# Reading an antibody interface with a phage protein

The starting design is an antibody Fv that rests against its target, a phage protein, mainly through the second loop of its heavy chain, CDR-H2.

Target: MAYSYEVVRPFVDAEDNKPYEVGDIYPTDITDERITQLLHADNRYNKQYIKLVVDSKNTKAELIEIAHKHGIEVSENDTKADILDTLEG

Starting design: VH: QVQLVQSGAEVKKPGASVKVSCKASGYTTDDVDDHWVRQAPGQGLEWMGYILHRLGIIEYNQKFKDRVTMTRDTSTSTVYMELSSLRSEDTAVYYCARYDTKDPSRSYWGQGTLVTVSS VL: DVVMTQSPLSLPVTLGQPASISCRSSQSLLDSKGETSLHWFQQRPGQSPRRLIYKVSNRSSGVPDRFSGSGSGTDFTLKISRVEAEDVGVYYCSQDLEIPVTFGGGTKVEIK

Backbone model:
Amino acid sequence: MAYSYEVVRPFVDAEDNKPYEVGDIYPTDITDERITQLLHADNRYNKQYIKLVVDSKNTKAELIEIAHKHGIEVSENDTKADILDTLEG
Amino acid sequence: QVQLVQSGAEVKKPGASVKVSCKASGYTTDDVDDHWVRQAPGQGLEWMGYILHRLGIIEYNQKFKDRVTMTRDTSTSTVYMELSSLRSEDTAVYYCARYDTKDPSRSYWGQGTLVTVSS
Amino acid sequence: DVVMTQSPLSLPVTLGQPASISCRSSQSLLDSKGETSLHWFQQRPGQSPRRLIYKVSNRSSGVPDRFSGSGSGTDFTLKISRVEAEDVGVYYCSQDLEIPVTFGGGTKVEIK
């Protein structure tokens, strides 16, 4: 299962005091709470700080697992290309 | 009762750095946002950046991005703002402000820290 | 940056009379949740600012009901129904929809 996070809004991570610029790679070994805080705009500021990056080297089954981990709805009936578009979306 | 107590006034030469502390007393929680705002003599308010404690993120006003550093020490309920490469136009009163994110009717401001930059 | 423009810059008032302060933003302050990110601050002489009104019309804790806020989109008003001596100071509008957070230039309220 291969994915990464790319920074889309500049911030300093108060956990380690590390600055992140747009285009930087953010670590993948993070909690589900941290994913919710940074990936989804479901925070009190309505802002997204990182985006999910995936590619076609993943199998369809792996892409579905990635979607599930990140709380993104996809269907087994979707094509691999459709799932890729949804995850990058 | 929550109070924000800031470190004392500072006199600095151009090119130096200053670090201002802001300690919260009373109850403390991660459901707050801390802002740093400065006010030059006789002038209005200028936002420098904030710490969003629940999200664990810091954002700066781009004007200061290369010169400002904000940090927190949760064990002492203290936040810091450091401004480097000081210039005469950085002379101002520097305020910390805390906004309660669960009860927005509650907000608190420190007493201010005068930083004077003169040759 | 979102520019916040206040008027008047100076507002001499008679005790007991109403006061009205205008604030205009260079863009809409309405967020994706339907709330408006416009706030008012009061700075009494020699004191730190305090947030008086948040999200257009909500009074902060301990703020008297003679203070009211209104407006939408880009045009906002702070009203004091009957000015008291303790209301002397500088009033600032502010937006925090966009980074950097920005303030208006201030309105100085004084008793004439």
């Amino acid at each position: 299962m291969a994915y990464s996070y790319e920074v889309v809004r500049p911030f300093v991570d108060a956990e380690d005091n590390k600055p992140y610029e747009v285009g930087d790679i953010y670590p993948t070994d993070i909690t589900d709470e941290r994913i919710t805080q940074l990936l989804h705009a479901d925070n009190r500021y309505n802002k997204q700080y990182i985006k999910l990056v995936v590619d076609s080297k993943n199998t369809k089954a792996e892409l579905i697992e990635i979607a599930h981990k990140h709380g993104i709805e996809v269907s087994e009936n979707d094509t691999k290309a459709d799932i890729l578009d949804t995850l990058e979306g | 009762q929550v109070q924000l107590v800031q470190s004392g006034a500072e006199v600095k030469k151009p090119g130096a750095s200053v670090k201002v502390s802001c300690k919260a007393s009373g109850y403390t929680t991660d459901d707050v946002d801390d802002h740093w705002v400065r006010q030059a003599p006789g002038q209005g308010l200028e936002w420098m950046g904030y710490i969003l404690h629940r999200l664990g993120i810091i954002e700066y006003n781009q004007k200061f991005k290369d010169r400002v550093t904000m940090t927190r020490d949760t064990s002492t309920s203290t936040v810091y703002m450091e401004l480097s490469s000081l210039r005469s136009e950085d002379t101002a009163v520097y305020y910390c402000a805390r906004y309660d994110t669960k009860d927005p009717s509650r907000s608190y401001w420190g007493q201010g820290t005068l930083v004077t930059v003169s040759s | 940056d979102v520019v916040m423009t206040q008027s008047p810059l100076s507002l001499p008032v008679t005790l007991g009379q109403p006061a009205s302060i205008s604030c205009r933003s260079s863009q809409s302050l309405l967020d994706s949740k339907g709330e408006t990110s416009l706030h008012w601050f009061q700075q009494r002489p020699g004191q730190s600012p305090r947030r008086l009104i948040y999200k257009v019309s909500n009074r902060s804790s301990g703020v008297p009901d003679r203070f009211s806020g209104s407006g939408s989109g880009t045009d906002f008003t702070l009203k004091i129904s009957r000015v008291e001596a303790e209301d002397v100071g500088v009033y600032y509008c502010s937006q925090d929809l966009e980074i950097p957070v920005t303030f208006g230039g201030g309105t100085k309220v004084e008793i004439k």

Numbering is sequential along each chain; binder residues are marked heavy or light, and the others are the target's. Heavy Gly56 and Ile58 pair backbones with target Ala14 and Val12, heavy Asp33 forms a salt bridge with target Arg44, and the light chain reaches target Asn46 and Lys47.

Every structure and binding effect here is computed, not measured. Each design modifies the best so far, the incumbent, and its replacements carry forward only if it comes out ahead.

## Heavy Thr52 and Tyr56

Heavy Leu52 lies against target Tyr45, while heavy Gly56 hydrogen-bonds to Ala14 and Arg34. What happens with threonine in place of the leucine and tyrosine in place of the glycine?

The design comes out far behind in the prediction. Threonine finds no lasting contact; tyrosine keeps the Ala14 bond and meets Glu15 but loses Arg34. Salt bridges to Glu15 and Glu21 vanish, though one forms to Lys47. Lost packing or added bulk could be responsible.

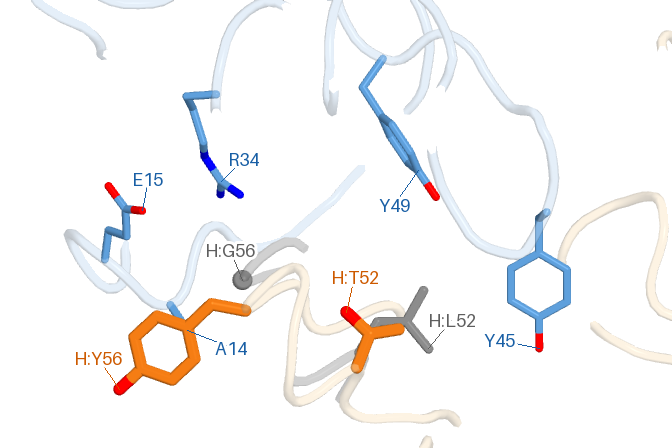
Threonine in place of heavy Leu52 and tyrosine in place of heavy Gly56, old side chains gray and new orange, with target Ala14, Glu15, Arg34 and Tyr45 in blue. Only one of the repeated predictions is pictured each time, with dashes for its possible hydrogen bonds; only those that persist from model to model count as bonds in the text.

## Heavy Arg33

Heavy Asp33, in CDR-H1, pairs with target Arg44 and hydrogen-bonds to Tyr45. How does arginine in place of this aspartate fare?

It is predicted to be severely damaging. Arginine only rests against Tyr45, and although heavy Asp31 picks up Arg44, a positive charge probably suits this neighborhood poorly.

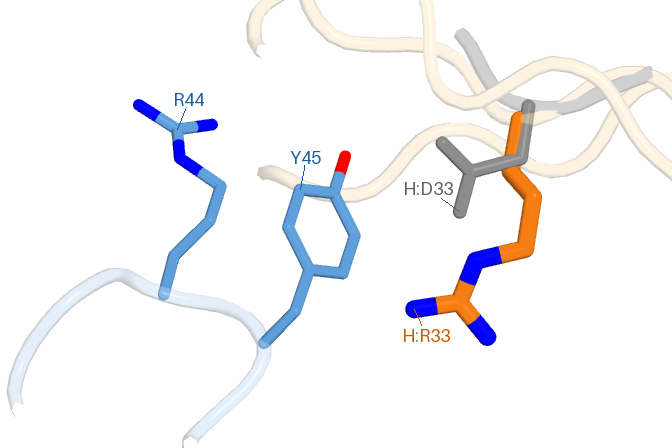
Arginine in place of heavy Asp33, with target Arg44 and Tyr45.

## Heavy Met55 and light Thr32

Heavy Leu55 touches target Gln37, Asn43 and Tyr45, its backbone bonding to Arg34; light Ser32, in CDR-L1, hydrogen-bonds to Asn46. What about methionine in place of the leucine and threonine in place of the serine?

The prediction is about level. Methionine gives up Tyr45 and threonine only grazes Asn46, losses perhaps offset as heavy Ile57 reaches target Leu38.

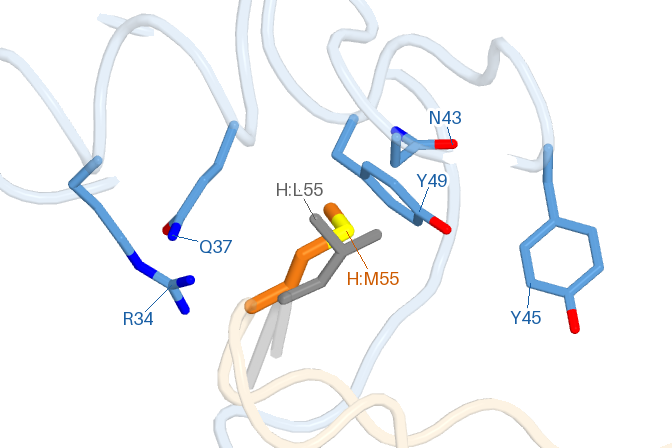
Methionine in place of heavy Leu55, with target Arg34, Gln37, Asn43 and Tyr45.

## Heavy Gly101 and light Lys97

In the third loops, heavy Thr101 leans on target Arg44, and light Leu97 bonds to Lys47 through its backbone. What follows from glycine in place of the threonine and lysine in place of the leucine?

This design comes out ahead in the prediction and becomes the incumbent. Both new residues merely brush the target, but heavy Asp31 gains a salt bridge with Arg44. Glycine may make room for that pairing, though neither replacement is tested alone.

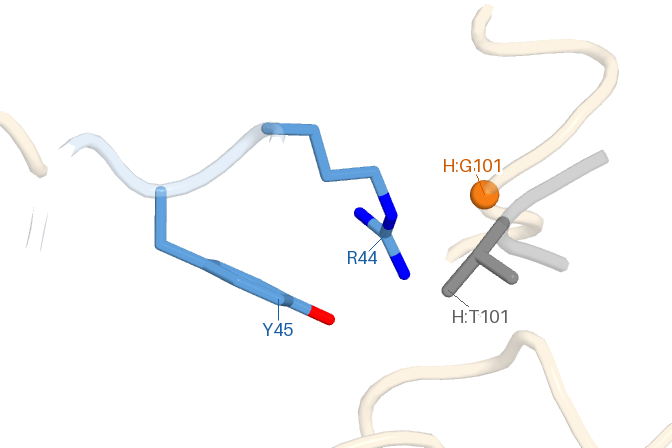
Glycine in place of heavy Thr101, with target Arg44 and Tyr45.

## Heavy Ser55

Heavy Leu55 now contacts target Arg34, Gln37 and Tyr45. What does serine in place of this leucine do?

It is predicted to be advantageous, and is kept. Serine retains Arg34 and Gln37, heavy Tyr50 meets Tyr45, and heavy Asp33 leaves Tyr45 to close against Arg44 alongside heavy Leu52. A polar side chain may suit this polar patch while letting its neighbors resettle.

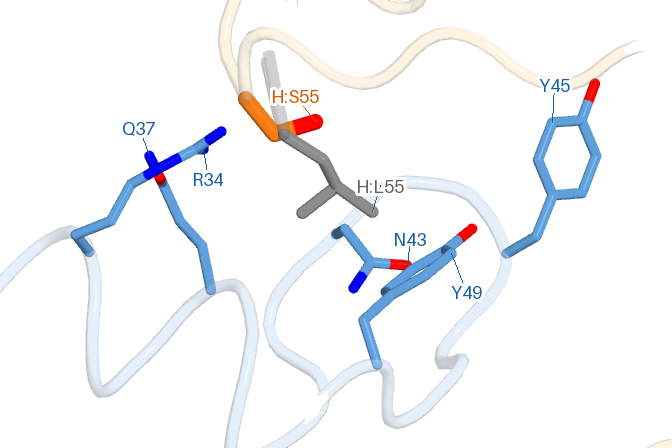
Serine in place of heavy Leu55, with target Arg34, Gln37 and Tyr45.

## Heavy Glu55 and Ser56

Heavy Ser55 and Gly56 both bond to target Arg34, and meet Gln37 and Ala14 respectively. What comes of glutamate in place of the serine and serine in place of the glycine?

The pair is predicted to be tolerated, without gain. Glutamate adds contact with Asn43 and a bond to the Arg44 backbone; serine nestles against Ala14 and bonds to Glu15. The cost of shedding water may cancel these additions.

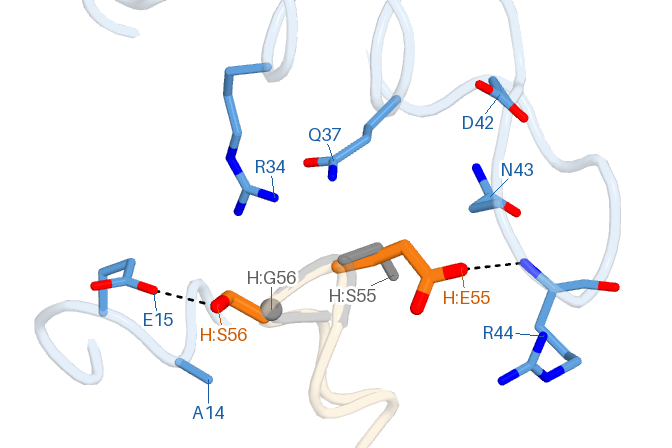
Glutamate in place of heavy Ser55 and serine in place of heavy Gly56, with target Ala14, Glu15, Asn43 and Arg44.

## Heavy Thr101 and light Val99

Heavy Gly101 scarcely reaches target Arg44, and light Ile99, in CDR-L3, just skims Arg9. What if threonine returns in place of the glycine, with valine in place of the isoleucine?

The design falls behind in the prediction. Valine remains marginal, while threonine presses on Arg44, which loses heavy Asp31 and sits near the like charge of light Arg51. That points to threonine, without isolating it.

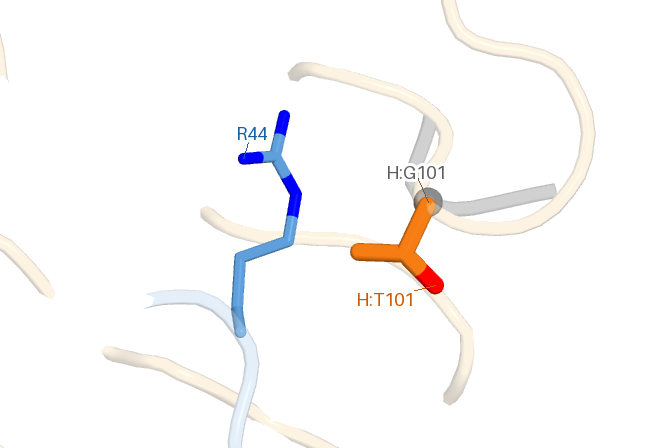
Threonine in place of heavy Gly101, with target Arg44.

## Heavy Pro55 and Thr101

Heavy Ser55 contacts target Arg34 and Gln37, while heavy Gly101 grazes Arg44. How about proline in place of the serine and threonine in place of the glycine?

The predicted damage is large. Proline preserves serine's contacts, but Arg44, now against threonine, loses heavy Asp31 and Leu52, and heavy Ile57 loses target Asn43. Proline's rigidity may compound the disturbance at Arg44.

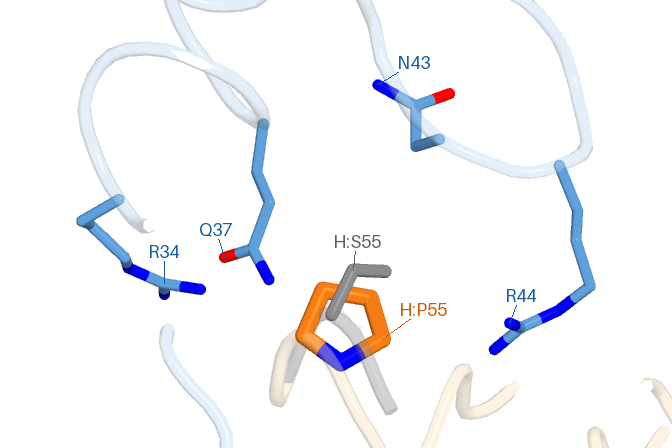
Proline in place of heavy Ser55, with target Arg34, Gln37, Asn43 and Arg44.

## Heavy Tyr33 and Met57

Heavy Asp33 pairs with target Arg44, and heavy Ile57 sits among Leu38, Asn43 and Tyr49. Where do tyrosine in place of the aspartate and methionine in place of the isoleucine leave the design?

They leave it far behind in the prediction. No reliable arrangement of the complex emerges, so contacts cannot explain the result or divide the blame.

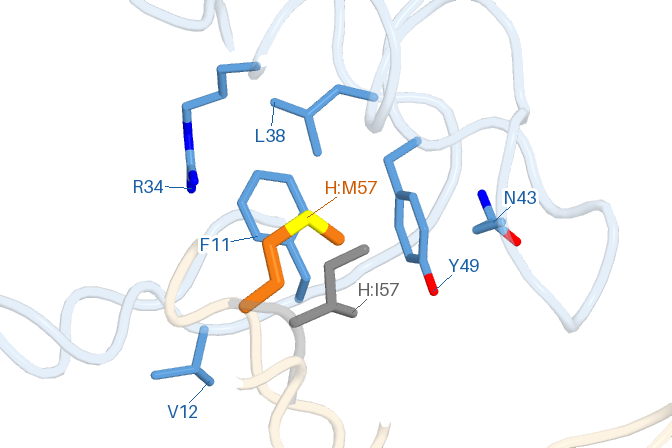
Methionine in place of heavy Ile57, with target Leu38, Asn43 and Tyr49.

## Heavy Glu33

What is the effect of glutamate in place of heavy Asp33, the salt-bridge partner of target Arg44?

It is predicted to be damaging. Glutamate keeps the bridge and adds packing and a hydrogen bond with Tyr45, but heavy Asp31 loses Arg44. Length appears to matter as well as charge: the shorter acid may let two carboxylates share one arginine.

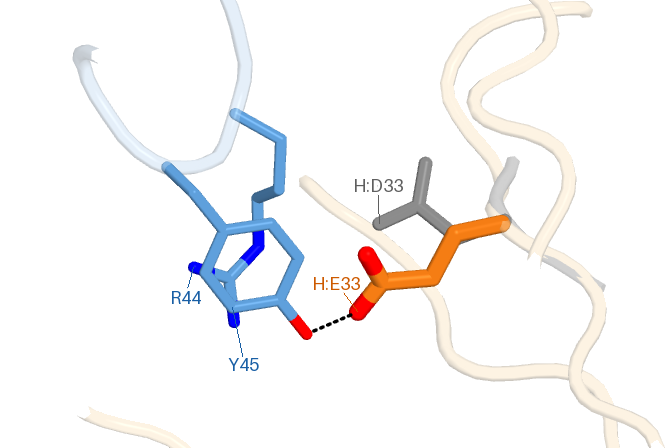
Glutamate in place of heavy Asp33, with target Arg44 and Tyr45.

## Light Val96 and Gln99

In CDR-L3, light Asp96 touches and hydrogen-bonds to target Tyr45, while light Ile99 brushes Arg9. What changes with valine in place of the aspartate and glutamine in place of the isoleucine?

The design draws level in the prediction. Valine touches Tyr45 without the bond, and glutamine gains one to Arg9, plausibly an even trade.

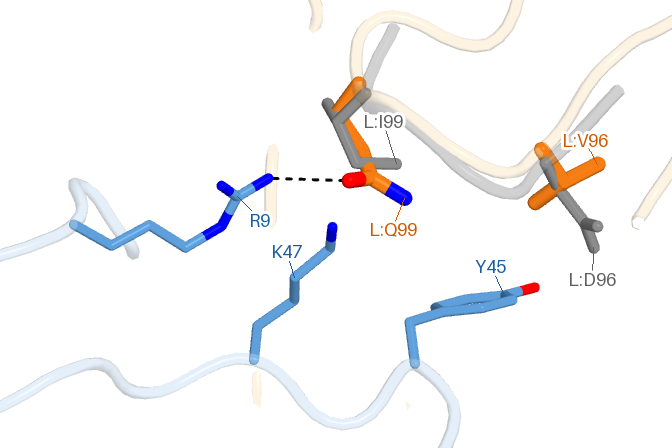
Valine in place of light Asp96 and glutamine in place of light Ile99, with target Arg9 and Tyr45.

## Heavy Asn33 and Pro101

Target Arg44 pairs with heavy Asp33 and hardly meets heavy Gly101. What results from asparagine in place of the aspartate and proline in place of the glycine?

Together they are predicted to be very damaging. Asparagine rests on Tyr45, proline lies against Arg44, and bonds from heavy Gly56 to Arg34 and heavy Lys65 to Glu21 break. The missing charge is a likely cause, though proline may also distort its loop.

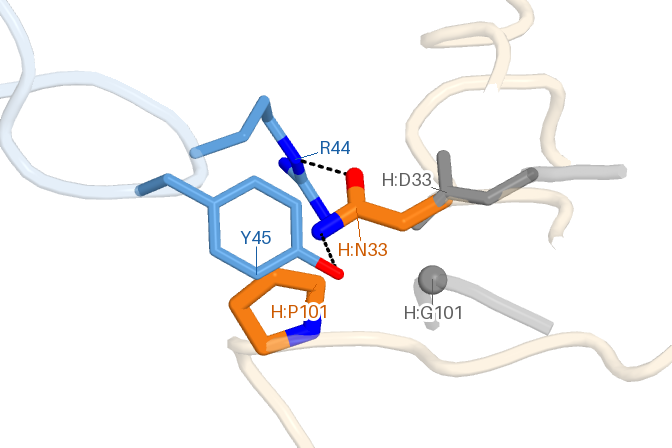
Asparagine in place of heavy Asp33 and proline in place of heavy Gly101, with target Arg44 and Tyr45.

## Heavy Ala101 and light Asn99

Heavy Gly101 and light Ile99 make glancing contact with target Arg44 and Arg9 respectively. What of alanine in place of the glycine and asparagine in place of the isoleucine?

The prediction hardly moves. Both contacts stay faint, and heavy Asp31 keeps its salt bridge, suggesting that alanine is small enough to leave Arg44 undisturbed.

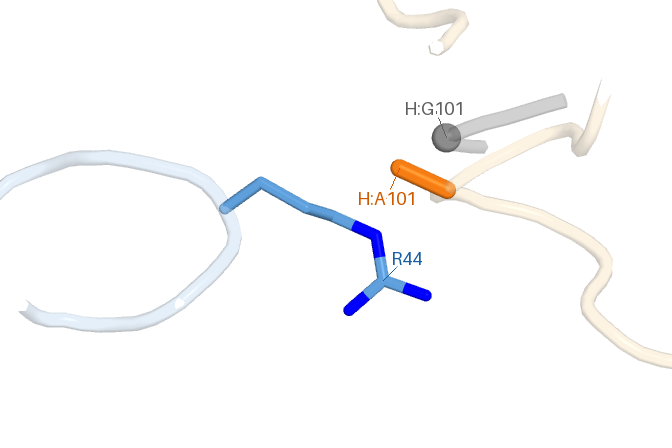
Alanine in place of heavy Gly101, with target Arg44.

## Heavy Phe50 and Ala56

In CDR-H2, heavy Tyr50 lies against target Tyr45, and heavy Gly56 bonds to Ala14 and Arg34. How do phenylalanine in place of the heavy tyrosine and alanine in place of the glycine fare?

They come out ahead in the prediction, making a new incumbent. Phenylalanine keeps Tyr45, while alanine preserves both backbone bonds and fits against Ala14 and Glu15. The added methyl may fill a small gap, but removing the hydroxyl could also contribute.

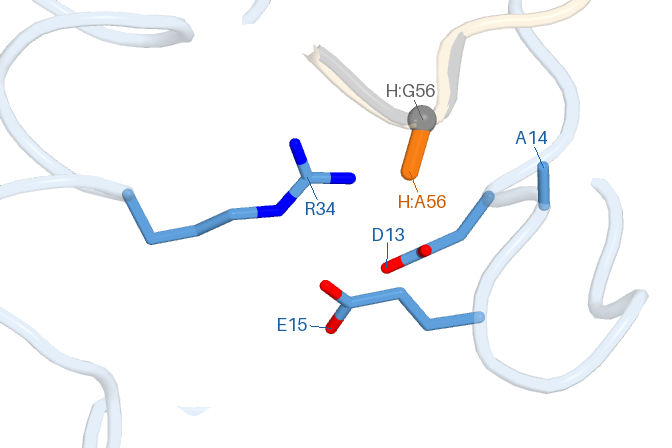
Alanine in place of heavy Gly56, with target Ala14, Glu15 and Arg34.

## Heavy Ile33 and Tyr54

Heavy Asp33 holds target Arg44, whereas heavy Arg54 only skims Gln37. What happens with isoleucine in place of the aspartate and tyrosine in place of heavy Arg54?

This design comes out behind in the prediction. Tyrosine stays peripheral, and isoleucine touches Arg44, but both salt bridges to that arginine disappear, probably the main cost. Light Lys33 also releases target Asn46.

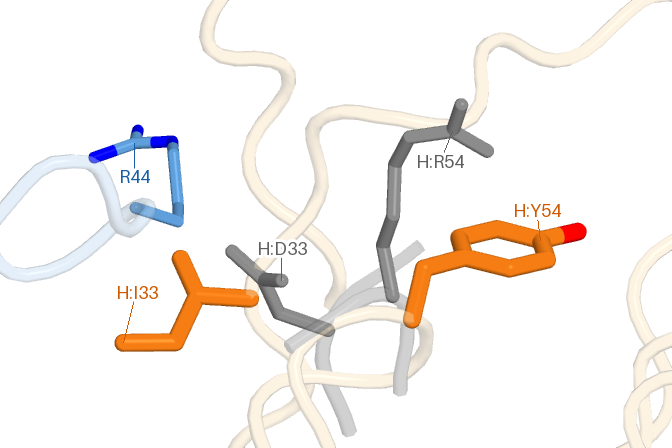
Isoleucine in place of heavy Asp33 and tyrosine in place of heavy Arg54, with target Arg44.

## Heavy Gln33 and Ala55

With heavy Asp33 paired to target Arg44 and heavy Ser55 meeting Arg34 and Gln37, what do glutamine in place of the aspartate and alanine in place of the serine bring?

The combination is predicted to be damaging. Alanine retains serine's contacts, but glutamine touches Arg44 without a salt bridge, and light Glu98 loses its bridge to Lys47. Lost charge is the likelier explanation, though serine's hydroxyl may matter too.

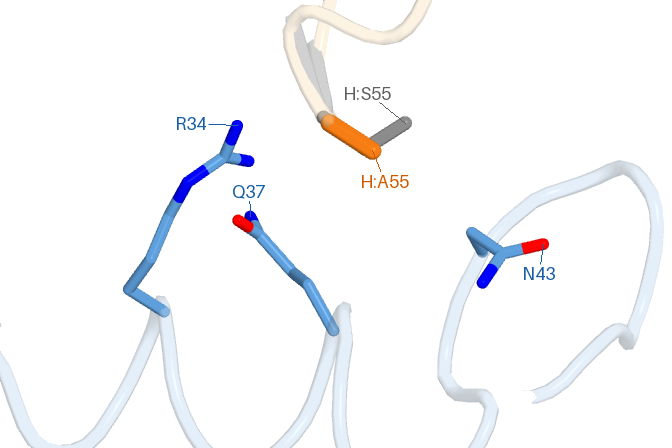
Alanine in place of heavy Ser55, with target Arg34, Gln37 and Asn43.

## Heavy Thr55

How does threonine in place of heavy Ser55 perform at the contact with target Arg34 and Gln37?

It is predicted to be tolerated, and the incumbent stays. Threonine keeps both contacts and adds Asn43, while heavy Arg72 pairs with target Glu15. The additions bring no clear benefit; the shared hydroxyl may be what counts.

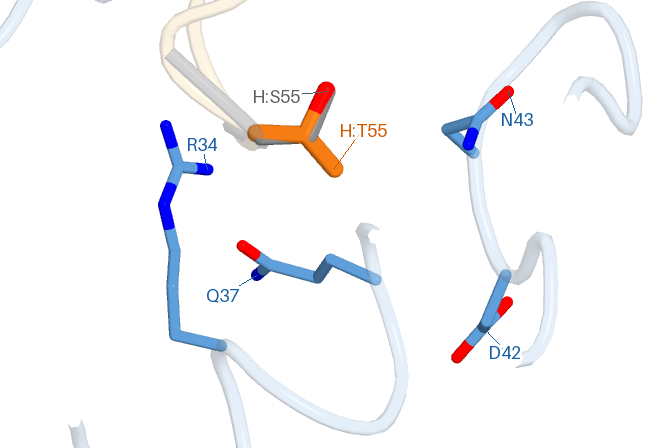
Threonine in place of heavy Ser55, with target Arg34, Gln37 and Asn43.

## The resulting design and what the target wants

The best design carries phenylalanine in place of heavy Tyr50, serine in place of heavy Leu55, alanine in place of heavy Gly56, glycine in place of heavy Thr101 and lysine in place of light Leu97. It comes out far ahead of the start in the prediction, with a confidently modelled interface.

Final design: VH: QVQLVQSGAEVKKPGASVKVSCKASGYTTDDVDDHWVRQAPGQGLEWMGFILHRSAIIEYNQKFKDRVTMTRDTSTSTVYMELSSLRSEDTAVYYCARYDGKDPSRSYWGQGTLVTVSS VL: DVVMTQSPLSLPVTLGQPASISCRSSQSLLDSKGETSLHWFQQRPGQSPRRLIYKVSNRSSGVPDRFSGSGSGTDFTLKISRVEAEDVGVYYCSQDKEIPVTFGGGTKVEIK

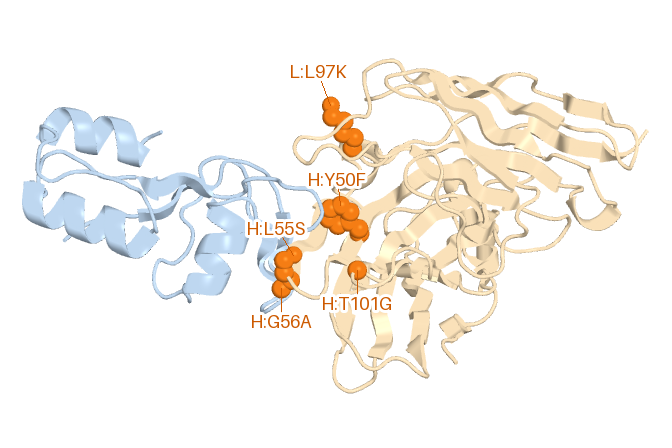
The whole final complex, target pale blue and binder pale orange, with side chains that differ from the start as orange spheres.

Above all, the predictions favor two aspartates, heavy Asp31 and Asp33, around target Arg44. Every design replacing heavy Asp33 falls behind, even with glutamate. Nearby, glycine or alanine suits heavy position 101, whereas designs introducing threonine or proline there lose ground.

Along CDR-H2, they favor a polar residue such as serine or threonine at heavy 55 and a small one at heavy 56. Proline at the former and tyrosine at the latter look risky, though neither is tested alone. The favored interface keeps the backbone pairing with target Val12 and Ala14, hydrophobic heavy Phe50 and Leu52 against target Tyr45, heavy Ile57 against target Leu38 and Tyr49, and acidic heavy Glu59 opposite target Arg9. The light-chain positions tried appear more forgiving, so the predicted priority is to preserve this heavy-chain surface and leave target Arg44 room to meet both acids.